A leucine in a surface loop sits amid the binding site on this target, a HicB family antitoxin of a type II toxin-antitoxin system from Chitinophagaceae. The site also takes in a positively charged helix and a strand bearing a glutamate. The binder is a 121-residue nanobody.

Target sequence: MKKKPLIVVVEASSTGFGTWSEDLPGITGYAKTIPEAKKDFADALQAVLDVNAEEGTPDPALNDGNFEYIYKYDLPSIFAHFGMLDVTNFAKRIGLNASLLRQYKAGLAIASERQKKRIEKGLHDLGQELLNVRL

Starting nanobody: QVQLQESGGGLVQAGGSLRLSCAASGTSVSTNASGWYRQAPGKEREFVAAINVLGSTDYADSVKGRFTISRDNAKNTVYLQMNSLKPEDTAVYYCAVSERHFGGRKYSFYWGQGTQVTVSS

Predicted structure:
Amino acid sequence: MKKKPLIVVVEASSTGFGTWSEDLPGITGYAKTIPEAKKDFADALQAVLDVNAEEGTPDPALNDGNFEYIYKYDLPSIFAHFGMLDVTNFAKRIGLNASLLRQYKAGLAIASERQKKRIEKGLHDLGQELLNVRL
Amino acid sequence: QVQLQESGGGLVQAGGSLRLSCAASGTSVSTNASGWYRQAPGKEREFVAAINVLGSTDYADSVKGRFTISRDNAKNTVYLQMNSLKPEDTAVYYCAVSERHFGGRKYSFYWGQGTQVTVSS
Repeated sequence: MKKKPLIVVVEASSTGFGTWSEDLPGITGYAKTIPEAKKDFADALQAVLDVNAEEGTPDPALNDGNFEYIYKYDLPSIFAHFGMLDVTNFAKRIGLNASLLRQYKAGLAIASERQKKRIEKGLHDLGQELLNVRL
Repeated sequence: QVQLQESGGGLVQAGGSLRLSCAASGTSVSTNASGWYRQAPGKEREFVAAINVLGSTDYADSVKGRFTISRDNAKNTVYLQMNSLKPEDTAVYYCAVSERHFGGRKYSFYWGQGTQVTVSS
């Protein structure tokens, strides 16, 4: 079976983080931390695979669990994950209004696809700089 | 039907304090993002403070250190404690709640009617 890309959304809530996929609507994960929520999603998928194997009712949509997970974060989750980032300094770095970025982080405004790409590029550029640091 | 009712505005001397309240019905402040905005005469509405679904708070630079957003989940109410008030804080203050619907694909935004804060010098 070929490894198939699976988009898994990471979504913040009042009590933790949810993980889910449009392609596997019956499978969800939930935990207080992002790494645990990702693991919980994988465990839920494995539980369904185990039941199906035991019953002899394989579901082709599950691709026998052979997925390459691609995580897609909502903006509150990504800024919770990278909580060490100073919002004002990051906004200046990418040419975005700091109040607007705070509203995206809060979930009080919805970023356009263009603005999400700008934020994503800023994160990627920072990552490249971090790789080049020497002490 | 979602309703947000602000209260606690009024006239106060510079250096004084006020506490704004936003009582919500038809939506839950414990599971949704909430915020405060303000609009002074002749100016655009501007962001003041937010508390996100995780309970994390954020503030506009102009109010940081002076204003505190909080919520009381049992009363379904959001607060804005405003200390060290300045004449430039004079504005109508609006409560906002952002409801995220299943899967994060849809948001509903709700606004209160506003409460006037006037800071005299």

All structures and binding effects here are computed, not measured. Numbering runs sequentially along each chain rather than following an antibody scheme.

Initially, binder A33, S98 and F109 surround that leucine, target L108. Binder D58 and D61 pair with target R102 on the helix, and binder R100 reaches the glutamate, target E11. Each mutant is compared with the current lead, at first the starting nanobody.

## Mutant 1: T31I, S34I, G35L, R105T

In CDR1, T31 grazes target S14, while S34 and G35 graze target L108. In CDR3, R105 forms a salt bridge with target E22. Together, the substitutions give a predicted affinity that is severely compromised. No reliable pose emerges; three bulkier side chains may crowd CDR1, but their effects cannot be separated.

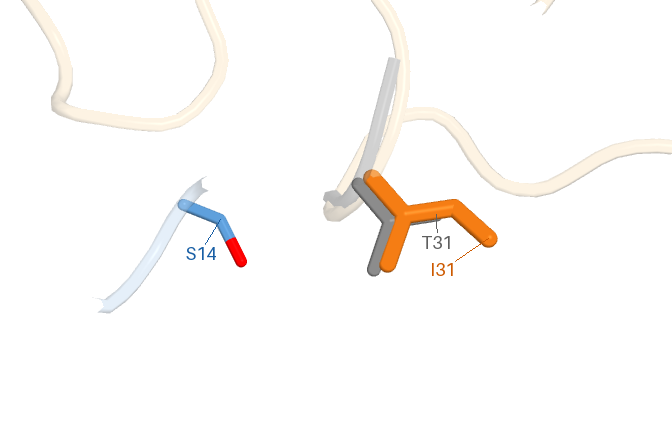
T31I near target S14, overlaid on the earlier pose, with the old side chain gray, the new one orange and the target blue. Each close-up shows one of several predicted models, with close polar atoms joined by dashes; the discussion ignores those that don't recur across predictions.

## Mutant 2: A50V, G103S, R105F, Y107W

Binder A50 and G103 make only glancing contacts, R105 pairs with target E22, and Y107 rests on target I110. Relative to the current lead, this mutant is expected to bind worse. It has no dependable pose, so contacts cannot explain the loss.

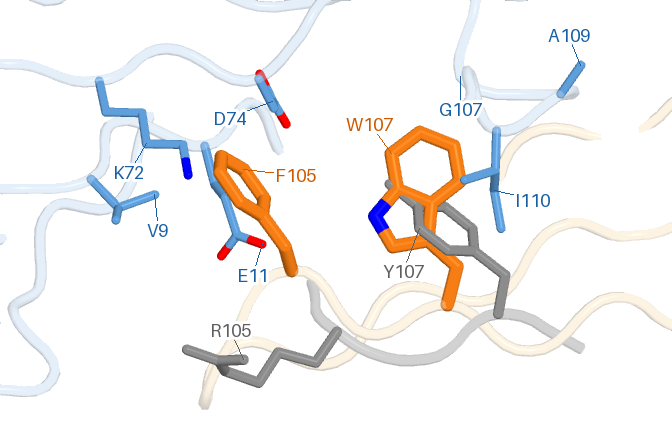
R105F and Y107W with target E11, K72, D74 and I110.

## Mutant 3: A33M

The methyl group of A33, in CDR1, lies against target L108. Modelling says methionine greatly weakens the interface. The binder can no longer be placed with confidence, suggesting that there is too little room here for a long side chain.

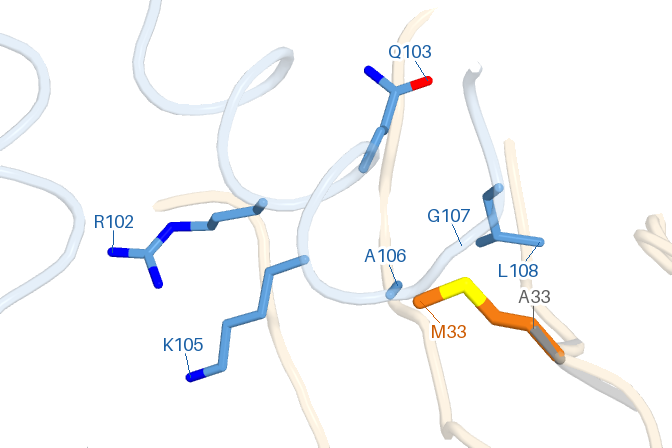
A33M overlaid on the earlier pose, near target A106, G107 and L108.

## Mutant 4: T31D, A33V, D58M, G104S

Binder T31 skims target S14, A33 meets target L108, D58 pairs with target R102 and K105, and the G104 backbone hydrogen-bonds to target E11. The combination is a major setback for predicted binding, leaving no trustworthy pose. Lost charge pairing and crowding at position 33 are both plausible causes.

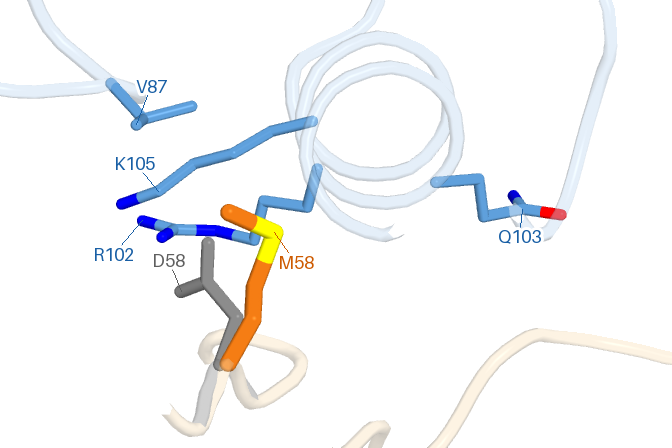
D58M overlaid on the earlier pose, near target R102 and K105.

## Mutant 5: N52G

In CDR2, N52 presses against target A106. The prediction for glycine: a better binder, which becomes the current lead. G52 hardly touches that alanine, but framework Y37 and F47 now reach target L108, and V53 shifts from target A12 to P76. Some contacts with target E11 are lost. Removing the side chain may let the nanobody settle closer around the leucine.

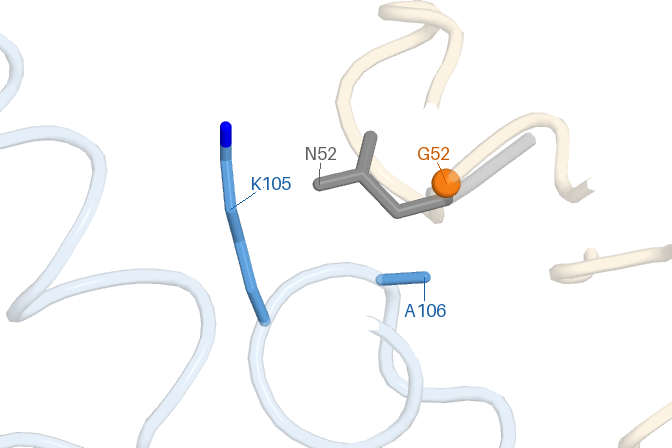
N52G beside target K105 and A106.

## Mutant 6: S98G

In CDR3, S98 touches target L108 and hydrogen-bonds to the target backbone at G107 and L108. When glycine is introduced, computed binding holds about steady, and the lead keeps serine. The serine's bonds disappear, but binder Y107 gains one to the target L108 backbone, which may compensate.

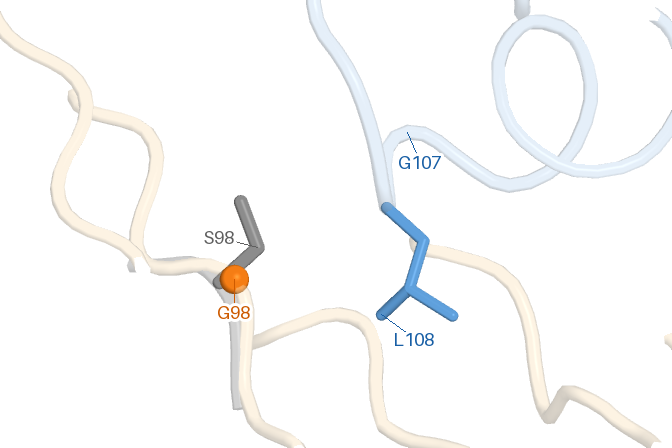
S98G beside target G107 and L108.

## Mutant 7: R100W

In CDR3, R100 forms salt bridges with target E11 and D74 and hydrogen-bonds to the target A12 backbone. Tryptophan gives a predicted affinity that is sharply reduced. It merely brushes target D74, and binder Y37 and F47 lose target L108. A bulky neutral ring seems a poor partner for this acidic patch.

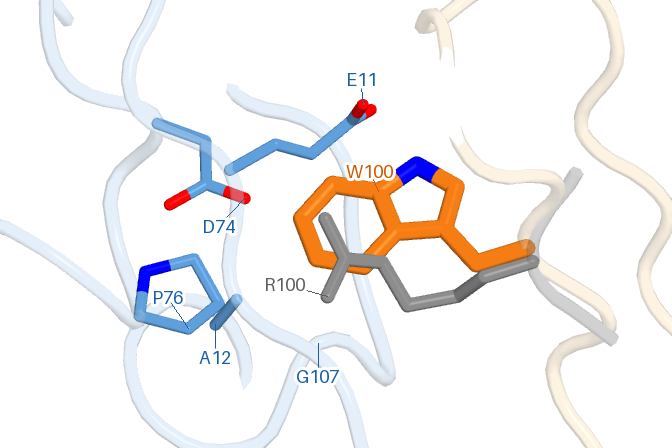
R100W with target E11, A12 and D74.

## Mutant 8: R100N

The same arginine, bridging target E11 and D74, now becomes asparagine. Relative to the current lead, the mutant is predicted to bind worse. N100 hydrogen-bonds to target E11 but cannot form salt bridges. That remaining polar contact may explain why it costs less than tryptophan.

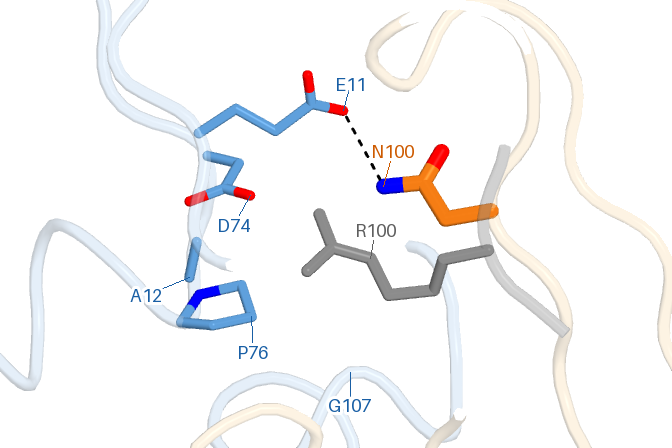
R100N with target E11, A12 and D74.

## Mutant 9: V53L, R100K, R105G, S108T

Binder V53 touches target P76 and makes backbone hydrogen bonds with target S14 and A106. R100 pairs with target E11 and D74, R105 pairs with target E22, and S108 has no steady partner. Modelling says the substitutions strengthen the interface, and all four are carried forward.

L53 lies against target A12 and S13, K100 retains both salt bridges, and the G105 backbone bonds to target E11. Binder F109 gains target A109 and I110, although some contacts with target L108 go. Better packing with the charge at position 100 preserved is a plausible reason, but no single substitution can take the credit.

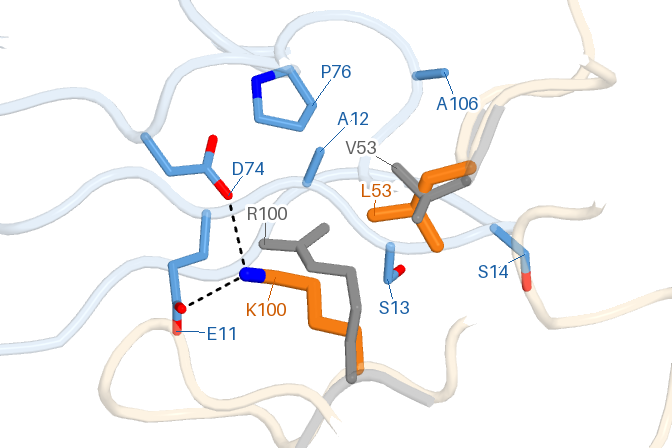
V53L and R100K with target E11, A12, S13 and D74.

## Mutant 10: T31Y, A33K, Y107N, F109L

Binder T31 grazes target S14, while A33, Y107 and F109 cover the target loop from G107 to I110. These substitutions are a large setback for modelled binding, and no credible pose is found. Lysine may crowd position 33, as methionine seems to, and losing two aromatic rings could add to the cost.

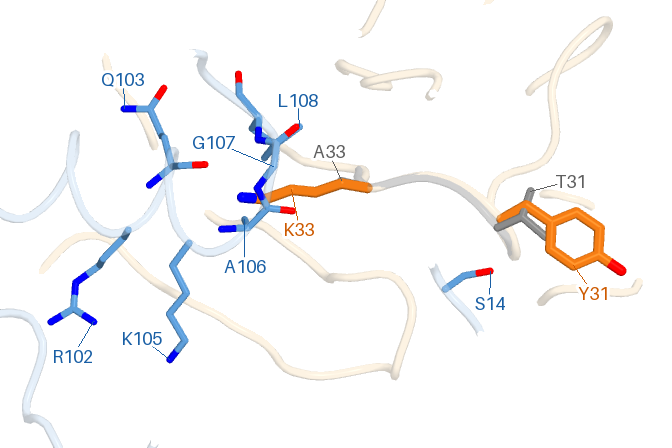
T31Y and A33K overlaid on the earlier pose, near target S14 and L108.

## Mutant 11: G104L

In CDR3, G104 only skims target E11 and W20. The prediction for leucine: a better binder, adopted as the current lead. L104 nestles against target V9, K72 and D74. It probably adds nonpolar contact with the valine and with the carbon portions of the two charged side chains.

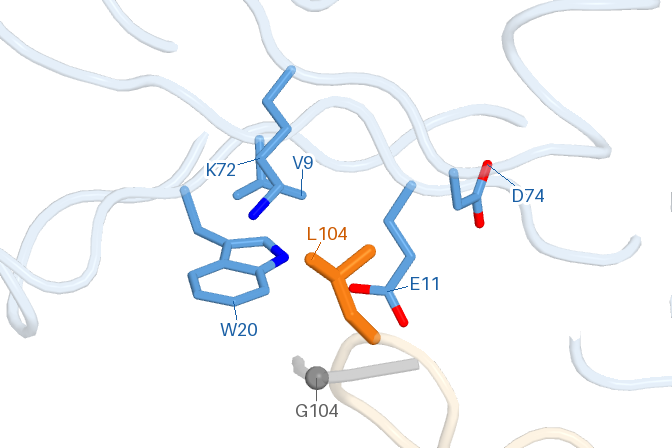
G104L with target V9, K72 and D74.

## Mutant 12: G52D, S98Y, F102D, F109L

Binder G52 sits beside target A106, S98 bonds to the target G107 backbone, F102 leans on target W20, and F109 covers target L108 to I110. When the four substitutions are introduced, predicted binding declines steeply. Without a reliable pose, crowding by tyrosine and lost aromatic packing remain only possibilities.

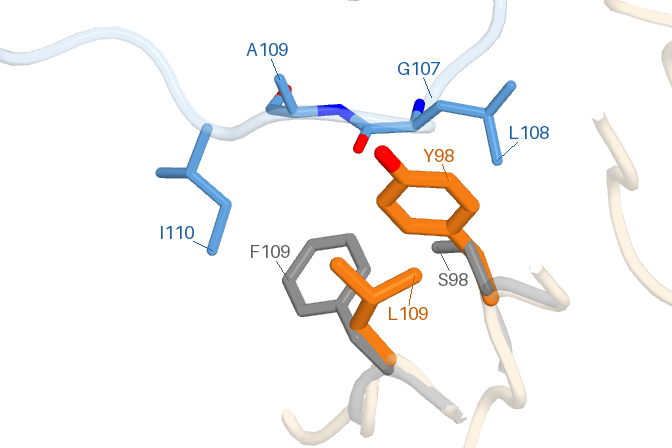
S98Y and F109L overlaid on the earlier pose, near target G107 to I110.

## Mutant 13: K100R

Binder K100 lies along target E11 and forms a salt bridge with it. Restoring arginine gives a computed affinity that is badly compromised. R100 pairs with both target E11 and D74, yet L104 loses target V9 and D74, and F102 trades target W20 for G18. In this version of CDR3, the larger charged group apparently gains a salt bridge at the expense of its neighbours' packing.

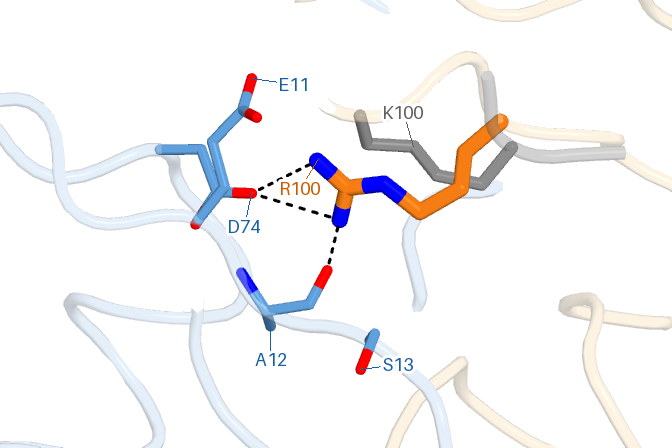
K100R with target E11 and D74.

## Mutant 14: A33G, L54Q, Y59K, F109M

Binder A33 and F109 flank target L108, L54 contacts target A12 and F17, and the Y59 backbone bonds to target R102. Relative to the current lead, this mutant is expected to bind far worse. Q54 exchanges its nonpolar partners for hydrogen bonds to the target backbone at S13 and G16. G33 and K59 scarcely reach the target, and M109 keeps only target L108. The new bonds probably cannot repay so much lost packing.

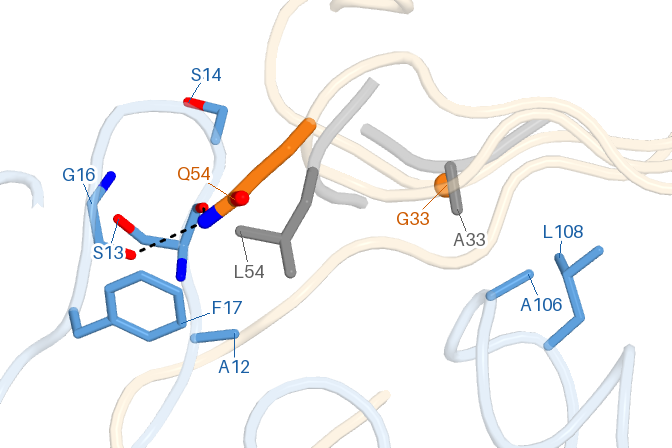
L54Q and A33G with target S13, G16, F17 and L108.

## Mutant 15: S30Y, G35D, Y59K, F109M

Binder S30 and G35 lightly touch target S14 and L108, respectively. Y59 bonds to target R102, and F109 spans target L108 to I110. Modelling says the combination greatly weakens the interface, leaving the pose uncertain. A carboxylate beside the target leucine may contribute, as may the two substitutions shared with the previous mutant.

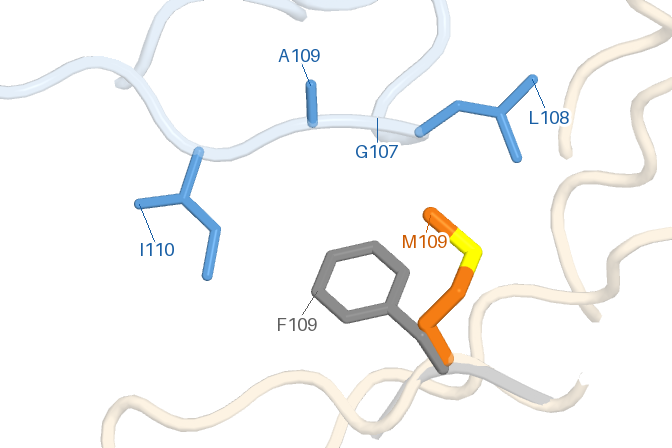
F109M overlaid on the earlier pose, near target L108, A109 and I110.

## Mutant 16: L53T, F102M, G103A, F109A

Binder L53 contacts target A12 and S13, F102 meets target W20, the G103 backbone bonds to target E11, and F109 covers the target's leucine loop. This set is a severe setback for predicted binding. No convincing pose results, perhaps because three hydrophobic side chains shrink at once.

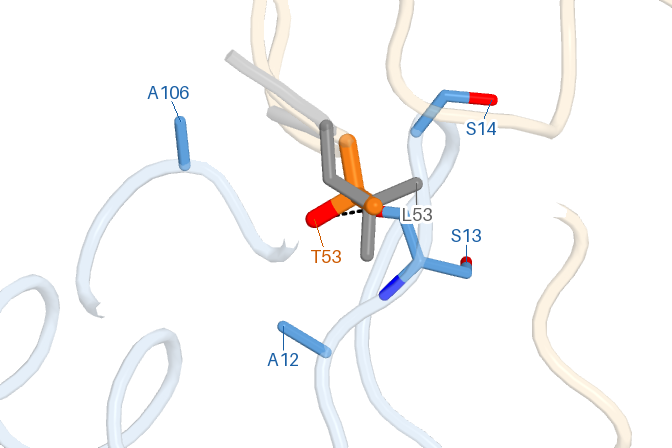
L53T with target A12, S13, S14 and A106.

## Mutant 17: G52D, D58E, G103N, Y107L

Binder G52 grazes target A106, D58 pairs with target R102 and K105, G103 bonds to target E11, and Y107 rests on target G107 and I110. When these substitutions are introduced, computed binding falls sharply.

E58 keeps both salt bridges, and D52 adds one to target K105. However, N103 meets target W20 while F102 loses it, L107 retains only target I110, and L54 loses target A12. Extra charge pairing again seems unable to offset disturbed packing, though the responsible substitution is not isolated.

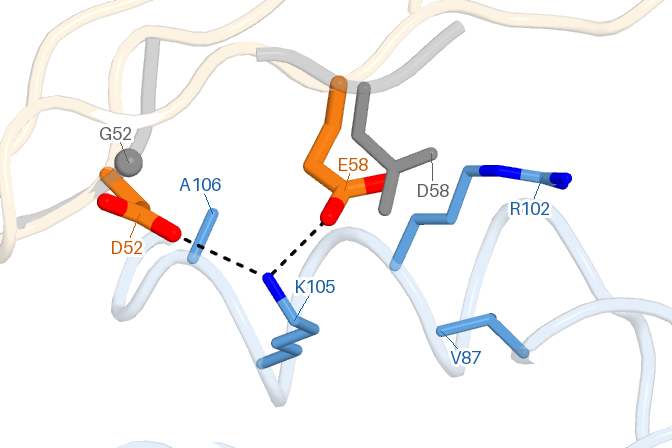
D58E and G52D with target R102, K105 and A106.

## The best design and what the target favours

The best design is mutant 11, carrying N52G, V53L, R100K, G104L, R105G and S108T. It is predicted to bind far better than the starting nanobody, with a confidently modelled interface.

Final sequence: QVQLQESGGGLVQAGGSLRLSCAASGTSVSTNASGWYRQAPGKEREFVAAIGLLGSTDYADSVKGRFTISRDNAKNTVYLQMNSLKPEDTAVYYCAVSEKHFGLGKYTFYWGQGTQVTVSS

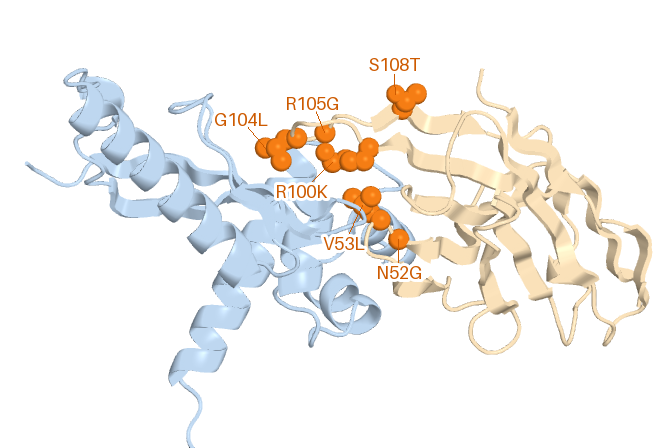
The final complex, with the target pale blue, the binder pale orange and side chains that differ from the start as orange spheres.

Around target L108, the predictions favour a close fit, with a small alanine at binder position 33. Aromatic Y107 and F109 cover the same loop, although they are only ever replaced alongside other residues. S98 can give way to glycine at little predicted cost. In CDR2, glycine is preferred to asparagine at 52, and leucines at 53 and 54 cover target A12, S13 and F17.

The target's basic helix is met by acidic D58 and D61 and aromatic Y37 and F47 of the binder, a role inferred mainly from contacts. Near target E11, the predictions favour a positive charge at binder position 100, with lysine preferred once L104 is present. That leucine supplies packing against target V9, while F102 covers target W20.

The predictions argue against long side chains at binder position 33, neutral replacements at 100, and combinations that give up hydrophobic packing, even when they gain hydrogen bonds or salt bridges.